The target was a class II SORL domain-containing protein from a Candidatus Bathyarchaeota archaeon, and the sequence used here may be just one domain of it.

Target sequence: MEKKHLPVIDAPSIVEKGKSFLVKVKVGGIDGVEHPNMLGHWINWVELYAGEIPIAKVTFAPIISDGYEVTFKISLEESTVLKAREYCNLHGVWEGDEITGGAKKITVK

The site ran along two of its strands, roughly I53 to F60 and E69 to K73, and took in the loop between them, which carries I64 and D66. We started from a 73-residue minibinder that laid its fourth and fifth strands alongside those two, pairing backbone to backbone.

Starting design: QYDVEVKKEDGITTITARWTLEPGTIIVGLKVKDEDGKEMYTTIKFEIFAFNPNEDKDITIKINKKYEILRVN

Predicted starting complex, target first:
């Protein structure tokens, strides 16, 4: 269950204040365990947080996405912890953490 | 004050929604055709909520390779 639901963040650990950088979030695929992508069972949305503040979200159509990989281009004014959440219409909301790679501390210099 | 880009590179189709001025919601309508020629219409919603406005922001997703995009609205 977790391997197909947990989000994972790929982003730089250190960024420049006010300059954009890429944050890639992939849902599922841990150890090759992919989440279904079909009518009635898909990842409905991915949401990105900076600390406790939601900053970006994508709401997918079922089937239409190719995997559940989202690339966000954002900027930050201060250091924070980026965190991803996702919603599966059958299995609820799944939230990342730093241990499983779905949250990442970003230092702003 | 926003833009939507559809790109196909190396057999991968992506949609990028881009904000240049302020946060907001972009709803992209798609008409697509599957491998059997069946057409359908769907939407993808992109949202930027809060951020520093000094740089463009964008969100990019990949489109299922089984579908050909016929129209974007």
């Amino acid at each position: 269950m977790e391997k197909k639901h947990l989000p994972v963040i790929d982003a730089p650990s250190i960024v420049e204040k006010g300059k954009s950088f890429l944050v890639k979030v992939k849902v599922g695929g841990i150890d090759g365990v992919e989440h279904p992508n079909m009518l009635g069972h898909w990842i409905n949305w991915v949401e990105l947080y900076a600390g406790e503040i939601p900053i970006a979200k994508v709401t997918f159509a079922p089937i239409i996405s190719d995997g559940y990989e989202v690339t966000f281009k954002i900027s930050l004014e201060e250091s924070t912890v980026l965190k991803a959440r996702e919603y599966c219409n059958l299995h609820g909301v799944w939230e990342g953490d730093e241990i499983t790679g779905g949250a990442k501390k970003i230092t702003v210099k | 004050q926003y833009d939507v880009e559809v790109k196909k590179e190396d057999g991968i189709t992506t949609i990028t929604a881009r904000w240049t001025l302020e946060p907001g919601t972009i709803i992209v309508g798609l008409k697509v055709k599957d491998e059997d020629g069946k057409e359908m219409y769907t939407t993808i919603k992109f949202e930027i909520f809060a951020f520093n406005p000094n740089e463009d922001k964008d969100i990019t997703i990949k489109i299922n390779k089984k579908y050909e995009i016929l129209r974007v609205n």

Nothing here was measured: the structures were computed, and every effect on binding came from how a prediction model judged the interface. A script chose the mutations, and each mutant was built on and compared with the reference, the best design up to that point. Mutations always refer to the binder.

## Mutant 1

I44L + E55L + I61V gave a predicted loss, so the starting design remained the reference. On the fourth strand, L44 reached the target's F60 and I64, and on the fifth, V61 added target V58 and F60 to its contact with V70. The loop residue at 55, however, let go of target K19 and S20. More hydrophobic contact was evidently no guarantee of a better interface.

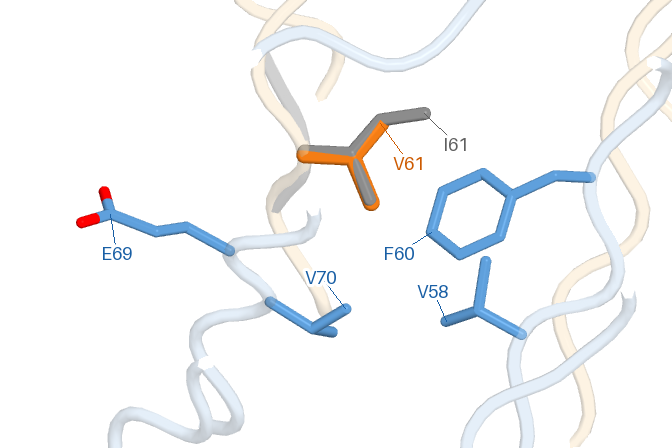
I61V beside target V58, F60 and V70, with the old side chain in gray, the new one in orange and target residues in blue. Only one of the repeated predictions is pictured each time, with dashes for its possible hydrogen bonds; some don't hold up in repeat predictions, and the text doesn't count them.

## Mutant 2

E47W + K57W + I61F also brought a predicted loss and was set aside. W47 kept its backbone bond to target K57 and spread onto T59, while the binder's K45 lost its packing there. W57 added target I55, and F61 added S65. These bulky rings may have displaced existing packing as they made their own.

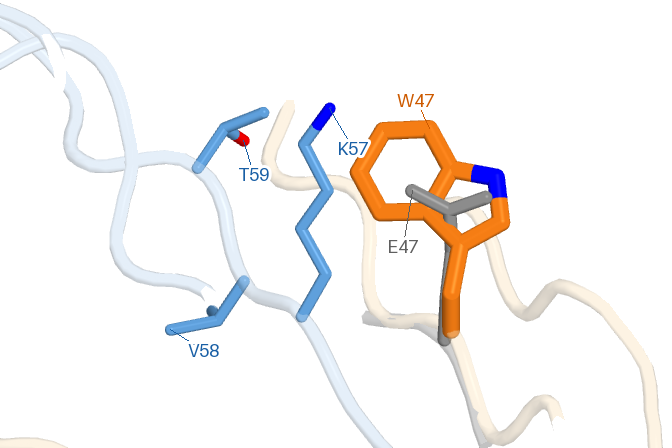
E47W with target K57, V58 and T59.

## Mutant 3

With M40L + N54V + I63W we saw a predicted loss, and the reference stood. Binder M40 had rested on the target's I64, but the shorter leucine did not, and V54 found no lasting partner. W63 settled against I64 while binder Y67 came off it, which suggests that the tryptophan merely traded one contact for another.

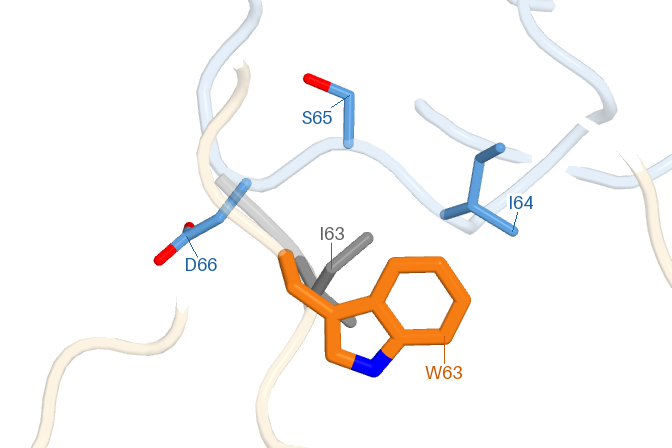
I63W next to target I64, S65 and D66.

## Mutant 4

M40L + D58E + I63L left the prediction essentially unchanged and was not adopted. L40 again missed target I64, so that contact looked dispensable. E58 preserved the aspartate's charge, along with its backbone bond and packing with target K73. L63, like the isoleucine, only grazed target I64 and D66.

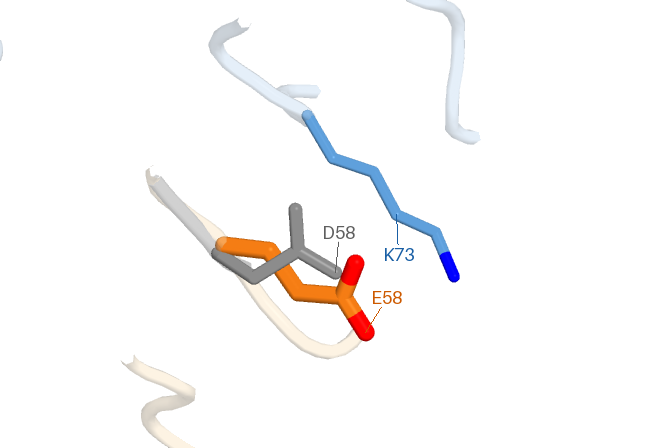
D58E beside target K73.

## Mutant 5

K45E + K57E + D58E made no real predicted difference either, so we kept the reference. E45 stopped packing on target T59, and E57 lost the hydrogen bond to target S75. The backbone bonds from 45 and 58 survived, though. Tolerance of two charge reversals suggested that strand pairing mattered more here than either lysine.

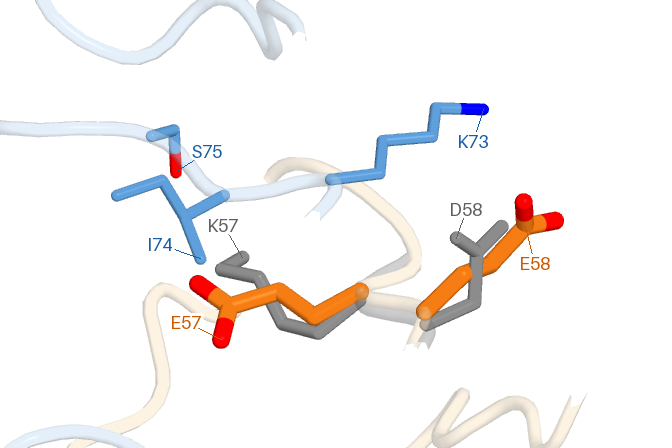
D58E + K57E with target K73, I74 and S75.

## Mutant 6

M40W + F46Q + K62Y produced a large predicted loss and was discarded. The model could not place this binder with confidence, leaving no new contacts to read. In the reference, F46 had covered target V58, and K62 had made a backbone bond to target D66 and a salt bridge to E69. Removing either that hydrophobic cover or that charge pair could have hurt, as could the added bulk at 40.

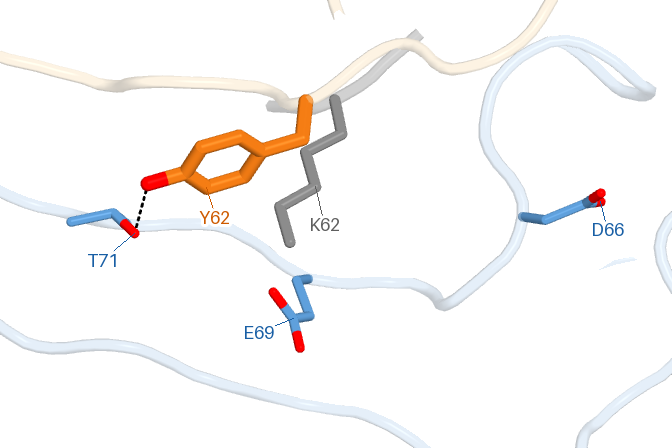
K62Y near target D66, E69 and T71.

## Mutant 7

For V32M + I48M + I61Y, the result was a predicted loss, and the reference stayed. M32 still touched target I64, and M48 gained packing on A56. Y61 left target V70 for F60, I64 and S65. A tyrosine may have been too large for the spot isoleucine filled, although the methionines could have contributed.

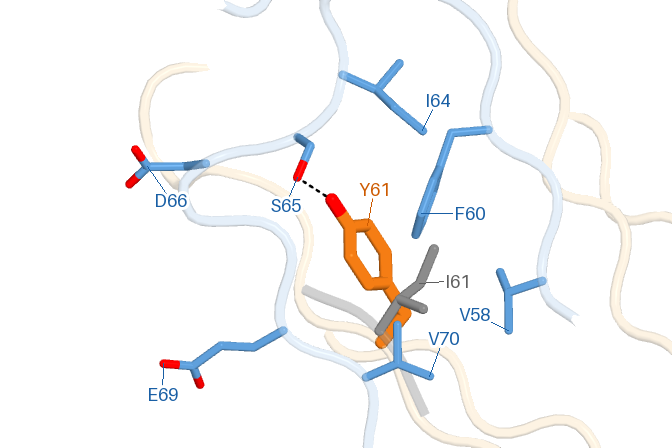
I61Y among target F60, I64, S65 and V70.

## Mutant 8

E47Y + F49Y + I63Q came out as a predicted loss and went no further. Y47 held on to target K57. Y49 retained the phenylalanine's packing along target P54 to K57, and added a hydrogen bond to the target's own E47. Q63 packed against target I64. With the old contacts intact, the interface offered no clear explanation.

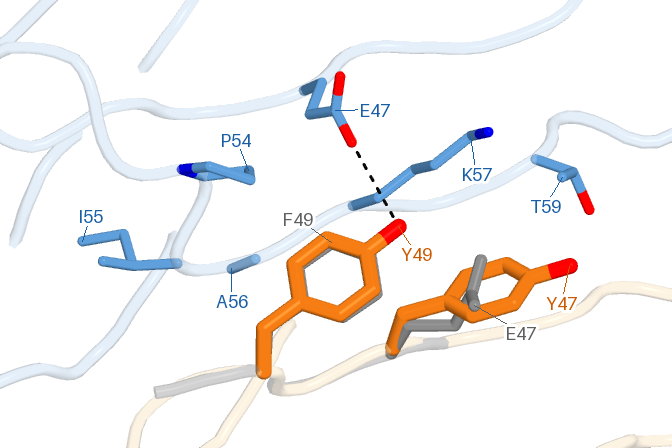
F49Y + E47Y with target E47 and the stretch from P54 to K57.

## Mutant 9

A predicted loss followed M40Y + T60Y + K65H, leaving the reference in place. Y40 made no steady contact where methionine had met target I64, and H65 only brushed D66. Y60 kept its backbone bond to target T71 and now packed on it too. Threonine suits a strand well, so replacing it may have cost something, but the contacts did not settle the matter.

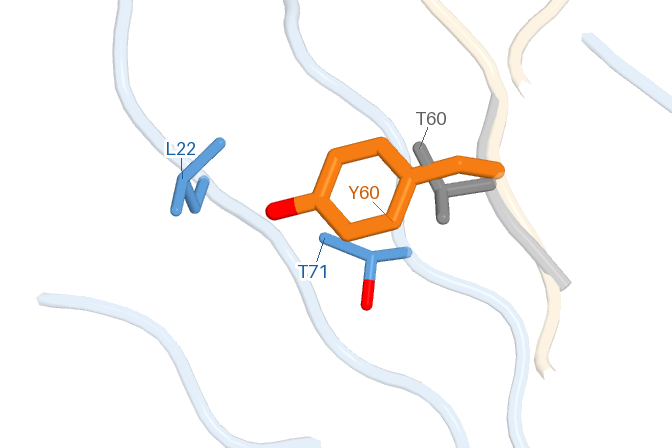
T60Y with target L22 and T71.

## Mutant 10

E47D + A50R + E55L was neutral in the prediction and was not carried forward. The shorter D47 kept its backbone bond to target K57 but lost the packing. In the loop, R50 reached target I53, which alanine had scarcely touched. L55 again released target K19 and S20, making that release an unlikely sole cause of the first mutant's loss.

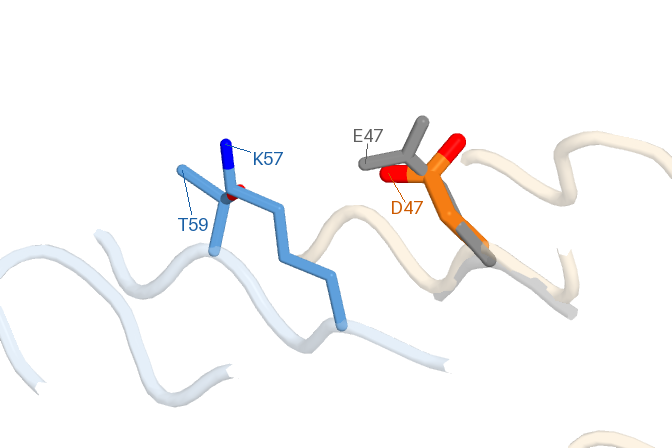
E47D beside target K57 and T59.

## Mutant 11

F46L + E47P + F49K led to a large predicted loss and was dropped. No reliable placement emerged. Proline has no amide hydrogen to donate, so at 47 it could have broken the pairing with target K57. The mutant also gave up the ring that lay on target V58 and the ring that spanned target P54 to K57. Any of these changes might have been responsible.

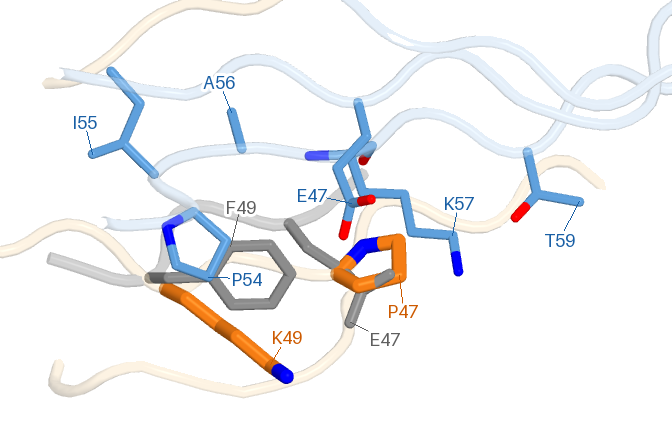
F49K + E47P with target P54, I55, A56 and K57.

## Mutant 12

K57V + I59W + I61H likewise gave a large predicted loss, and the reference held. V57 lost target I74 and S75, while W59 stayed on F72. H61 abandoned target V70, packed on F60 and hydrogen-bonded to S65 and the backbone of E69. A polar ring and a very bulky one probably fitted this greasy patch less well than two isoleucines.

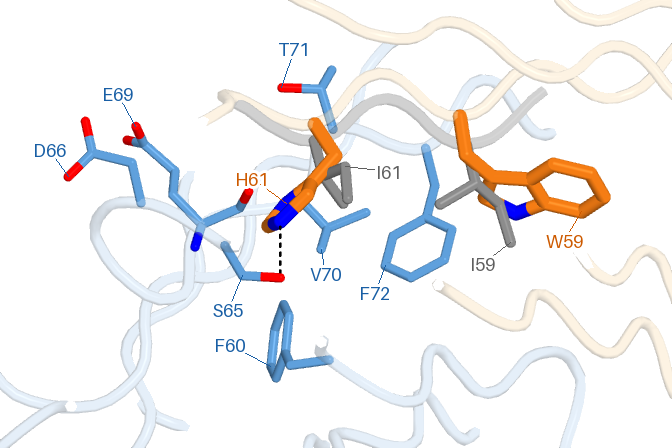
I61H + I59W with target F60, S65, E69, V70 and F72.

## Mutant 13

The prediction hardly moved for E55R + I63L + Y67P, so the reference was retained. R55 lost target K19 and S20. P67 gave up the tyrosine's contacts with the target's I63 and I64, while the binder's L63 moved onto I64. Coverage of that target loop seemed able to shift between binder residues at little cost.

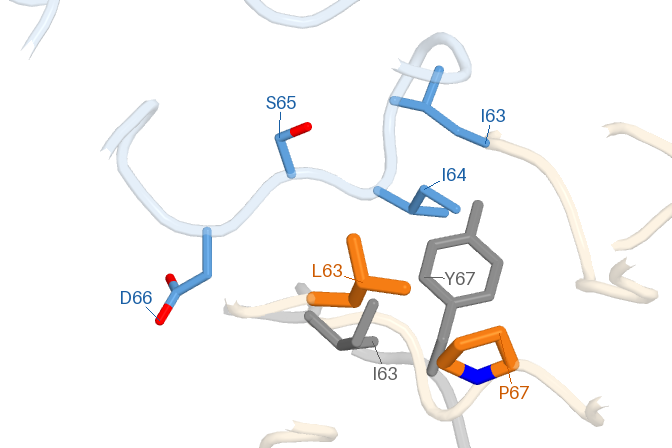
I63L + Y67P around target I63, I64, S65 and D66.

## Mutant 14

I44D + D56L + D58E resulted in a large predicted loss and was not kept. D44 bonded to the backbone of target A61, L56 packed on target I55 and F72, and E58 formed a salt bridge with K73. Because D58E had been tolerated twice, suspicion fell on the other two. Aspartate at 44 put a charge beside hydrophobic residues, and leucine at 56 may have reshaped the binder's loop.

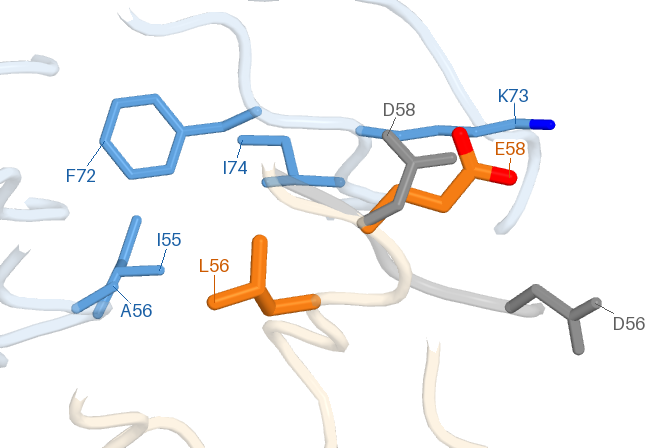
D58E + D56L with target I55, F72 and K73.

## Mutant 15

K38N + I44V + A50R delivered a predicted gain and became the reference. Position 38 had no steady target contact before or after. V44 packed on target I64, where isoleucine had only skimmed V58, T59 and A61, and R50 lay against target I53 and I55. Binder L30 replaced M40 on I64, and binder I59 and I61 both reached target V58.

Valine favors strands, and arginine's long stem can cover hydrophobic residues, so either may have helped the binder seat itself. A50R had already appeared in a neutral mutant, however, and no single mutation could claim the gain.

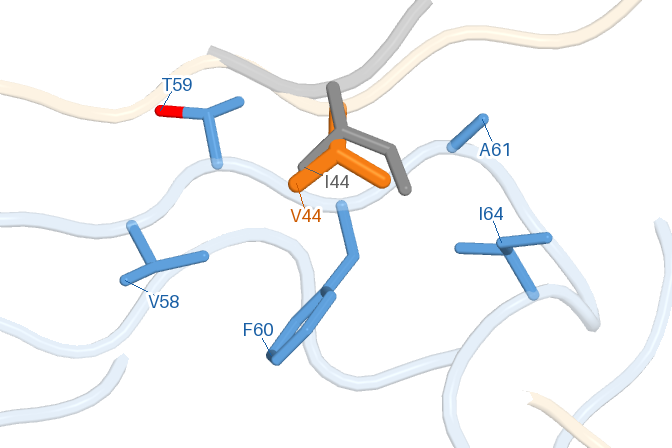
I44V with target V58, T59, F60, A61 and I64.

## Mutant 16

T43V + K45I + K57T added a further predicted gain, and this design took over as the reference. V43 and I45 kept the backbone bonds to target A61 and T59, although I45 lost the packing on T59. T57 only grazed target K73, as lysine had in the outgoing reference. Elsewhere, binder N52 and E55 bonded to the backbones of target G18 and S20.

The mutated side chains themselves gained no contacts. Valine and isoleucine are good strand formers, so one plausible reading was a steadier edge for pairing.

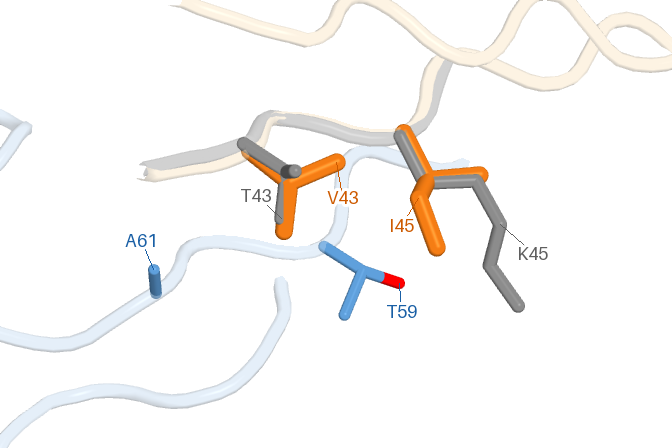
K45I + T43V alongside target T59 and A61.

## Mutant 17

L30Y + F46M + E47W gave a predicted loss against this reference and was set aside. Y30 stayed on target I64, and W47 extended across target K57, V58 and T59, but M46 barely held V58. The backbone bond from binder V43 to target A61 disappeared, as did V44's packing on I64. Tryptophan at 47 had again accompanied a loss, perhaps by disturbing the strand's fit.

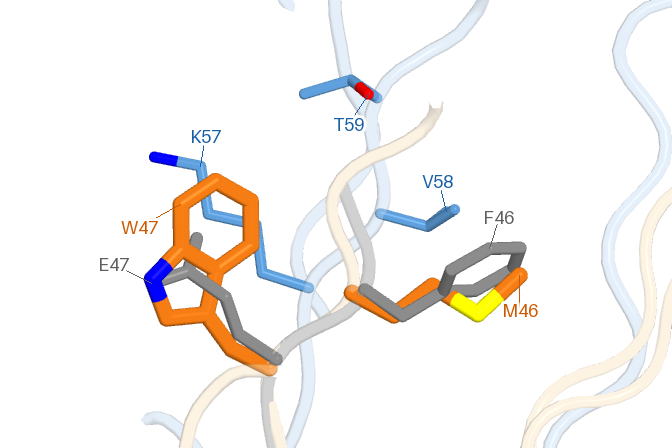
E47W + F46M with target K57, V58 and T59.

## Mutant 18

I48L + E55Y + D58P caused a large predicted loss and was not adopted. L48 remained marginal at target I55 and A56. Y55 exchanged a salt bridge to target K19 and a bond to S20 for contacts with G18 and S75. P58 still made a backbone bond to target K73, but binder V43 lost target A61, and L30 and V44 left I64. Proline may have strained the pairing, though the lost salt bridge could also have mattered.

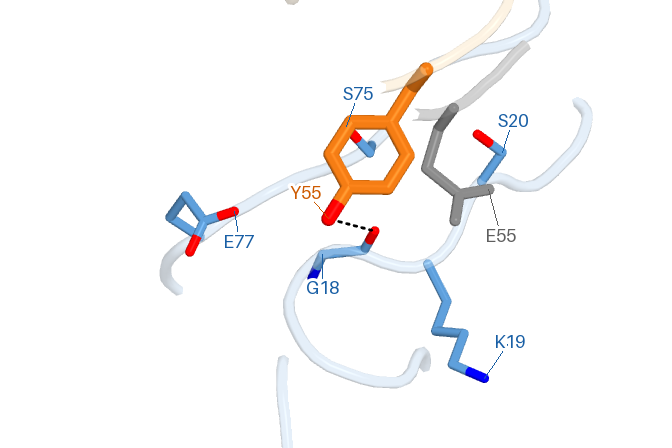
E55Y among target G18, K19, S20 and S75.

## What the predictions favored

The best design was mutant 16, which carried K38N + T43V + I44V + K45I + A50R + K57T. It showed a predicted gain over the start, and its interface was modelled with confidence.

Final design: QYDVEVKKEDGITTITARWTLEPGTIIVGLKVKDEDGNEMYTVVIFEIFRFNPNEDTDITIKINKKYEILRVN

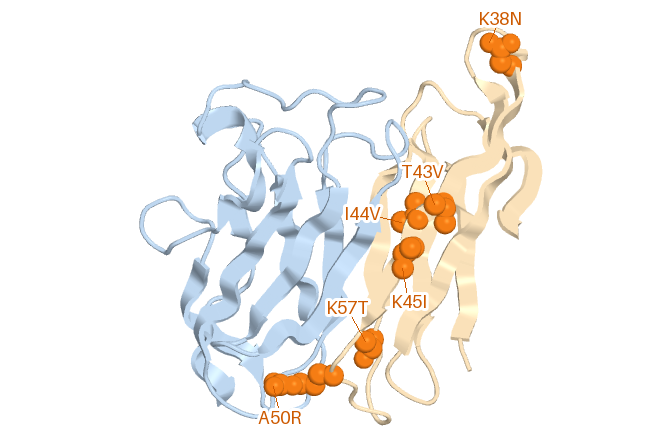
The final complex, with the target in pale blue, the binder in pale orange and the side chains that differ from the start as orange spheres.

Above all, the predictions favored intact strand pairing. Binder positions 43, 45, 47 and 49 bonded to the backbone of target A61, T59, K57 and I55, while 58, 60 and 62 bonded to target K73, T71 and D66. Compact, branched side chains at 43 to 45 came with both predicted gains.

Around that framework, they favored phenylalanine at 46 over target V58 and at 49 along P54 to K57, and isoleucine at 59 and 61 against target V58, F60, V70 and F72. Every mutant that replaced one of these four showed a predicted loss, though always with other mutations present. Target I64 was covered by hydrophobic side chains, including binder L30, V44, I63 and Y67. At the edges, binder R50 lay on target I55, and binder E55, D56 and K62 paired with opposite charges on target K19, K73 and E69, although 55 had tolerated changes earlier on.

The predictions argued against proline in the pairing strands, a charge at 44, and bulky rings at 47, 59, 60 or 61. Extra contacts from larger side chains repeatedly failed to bring a predicted gain, and this target appeared to prefer well-formed strands with modest, close-fitting hydrophobic packing.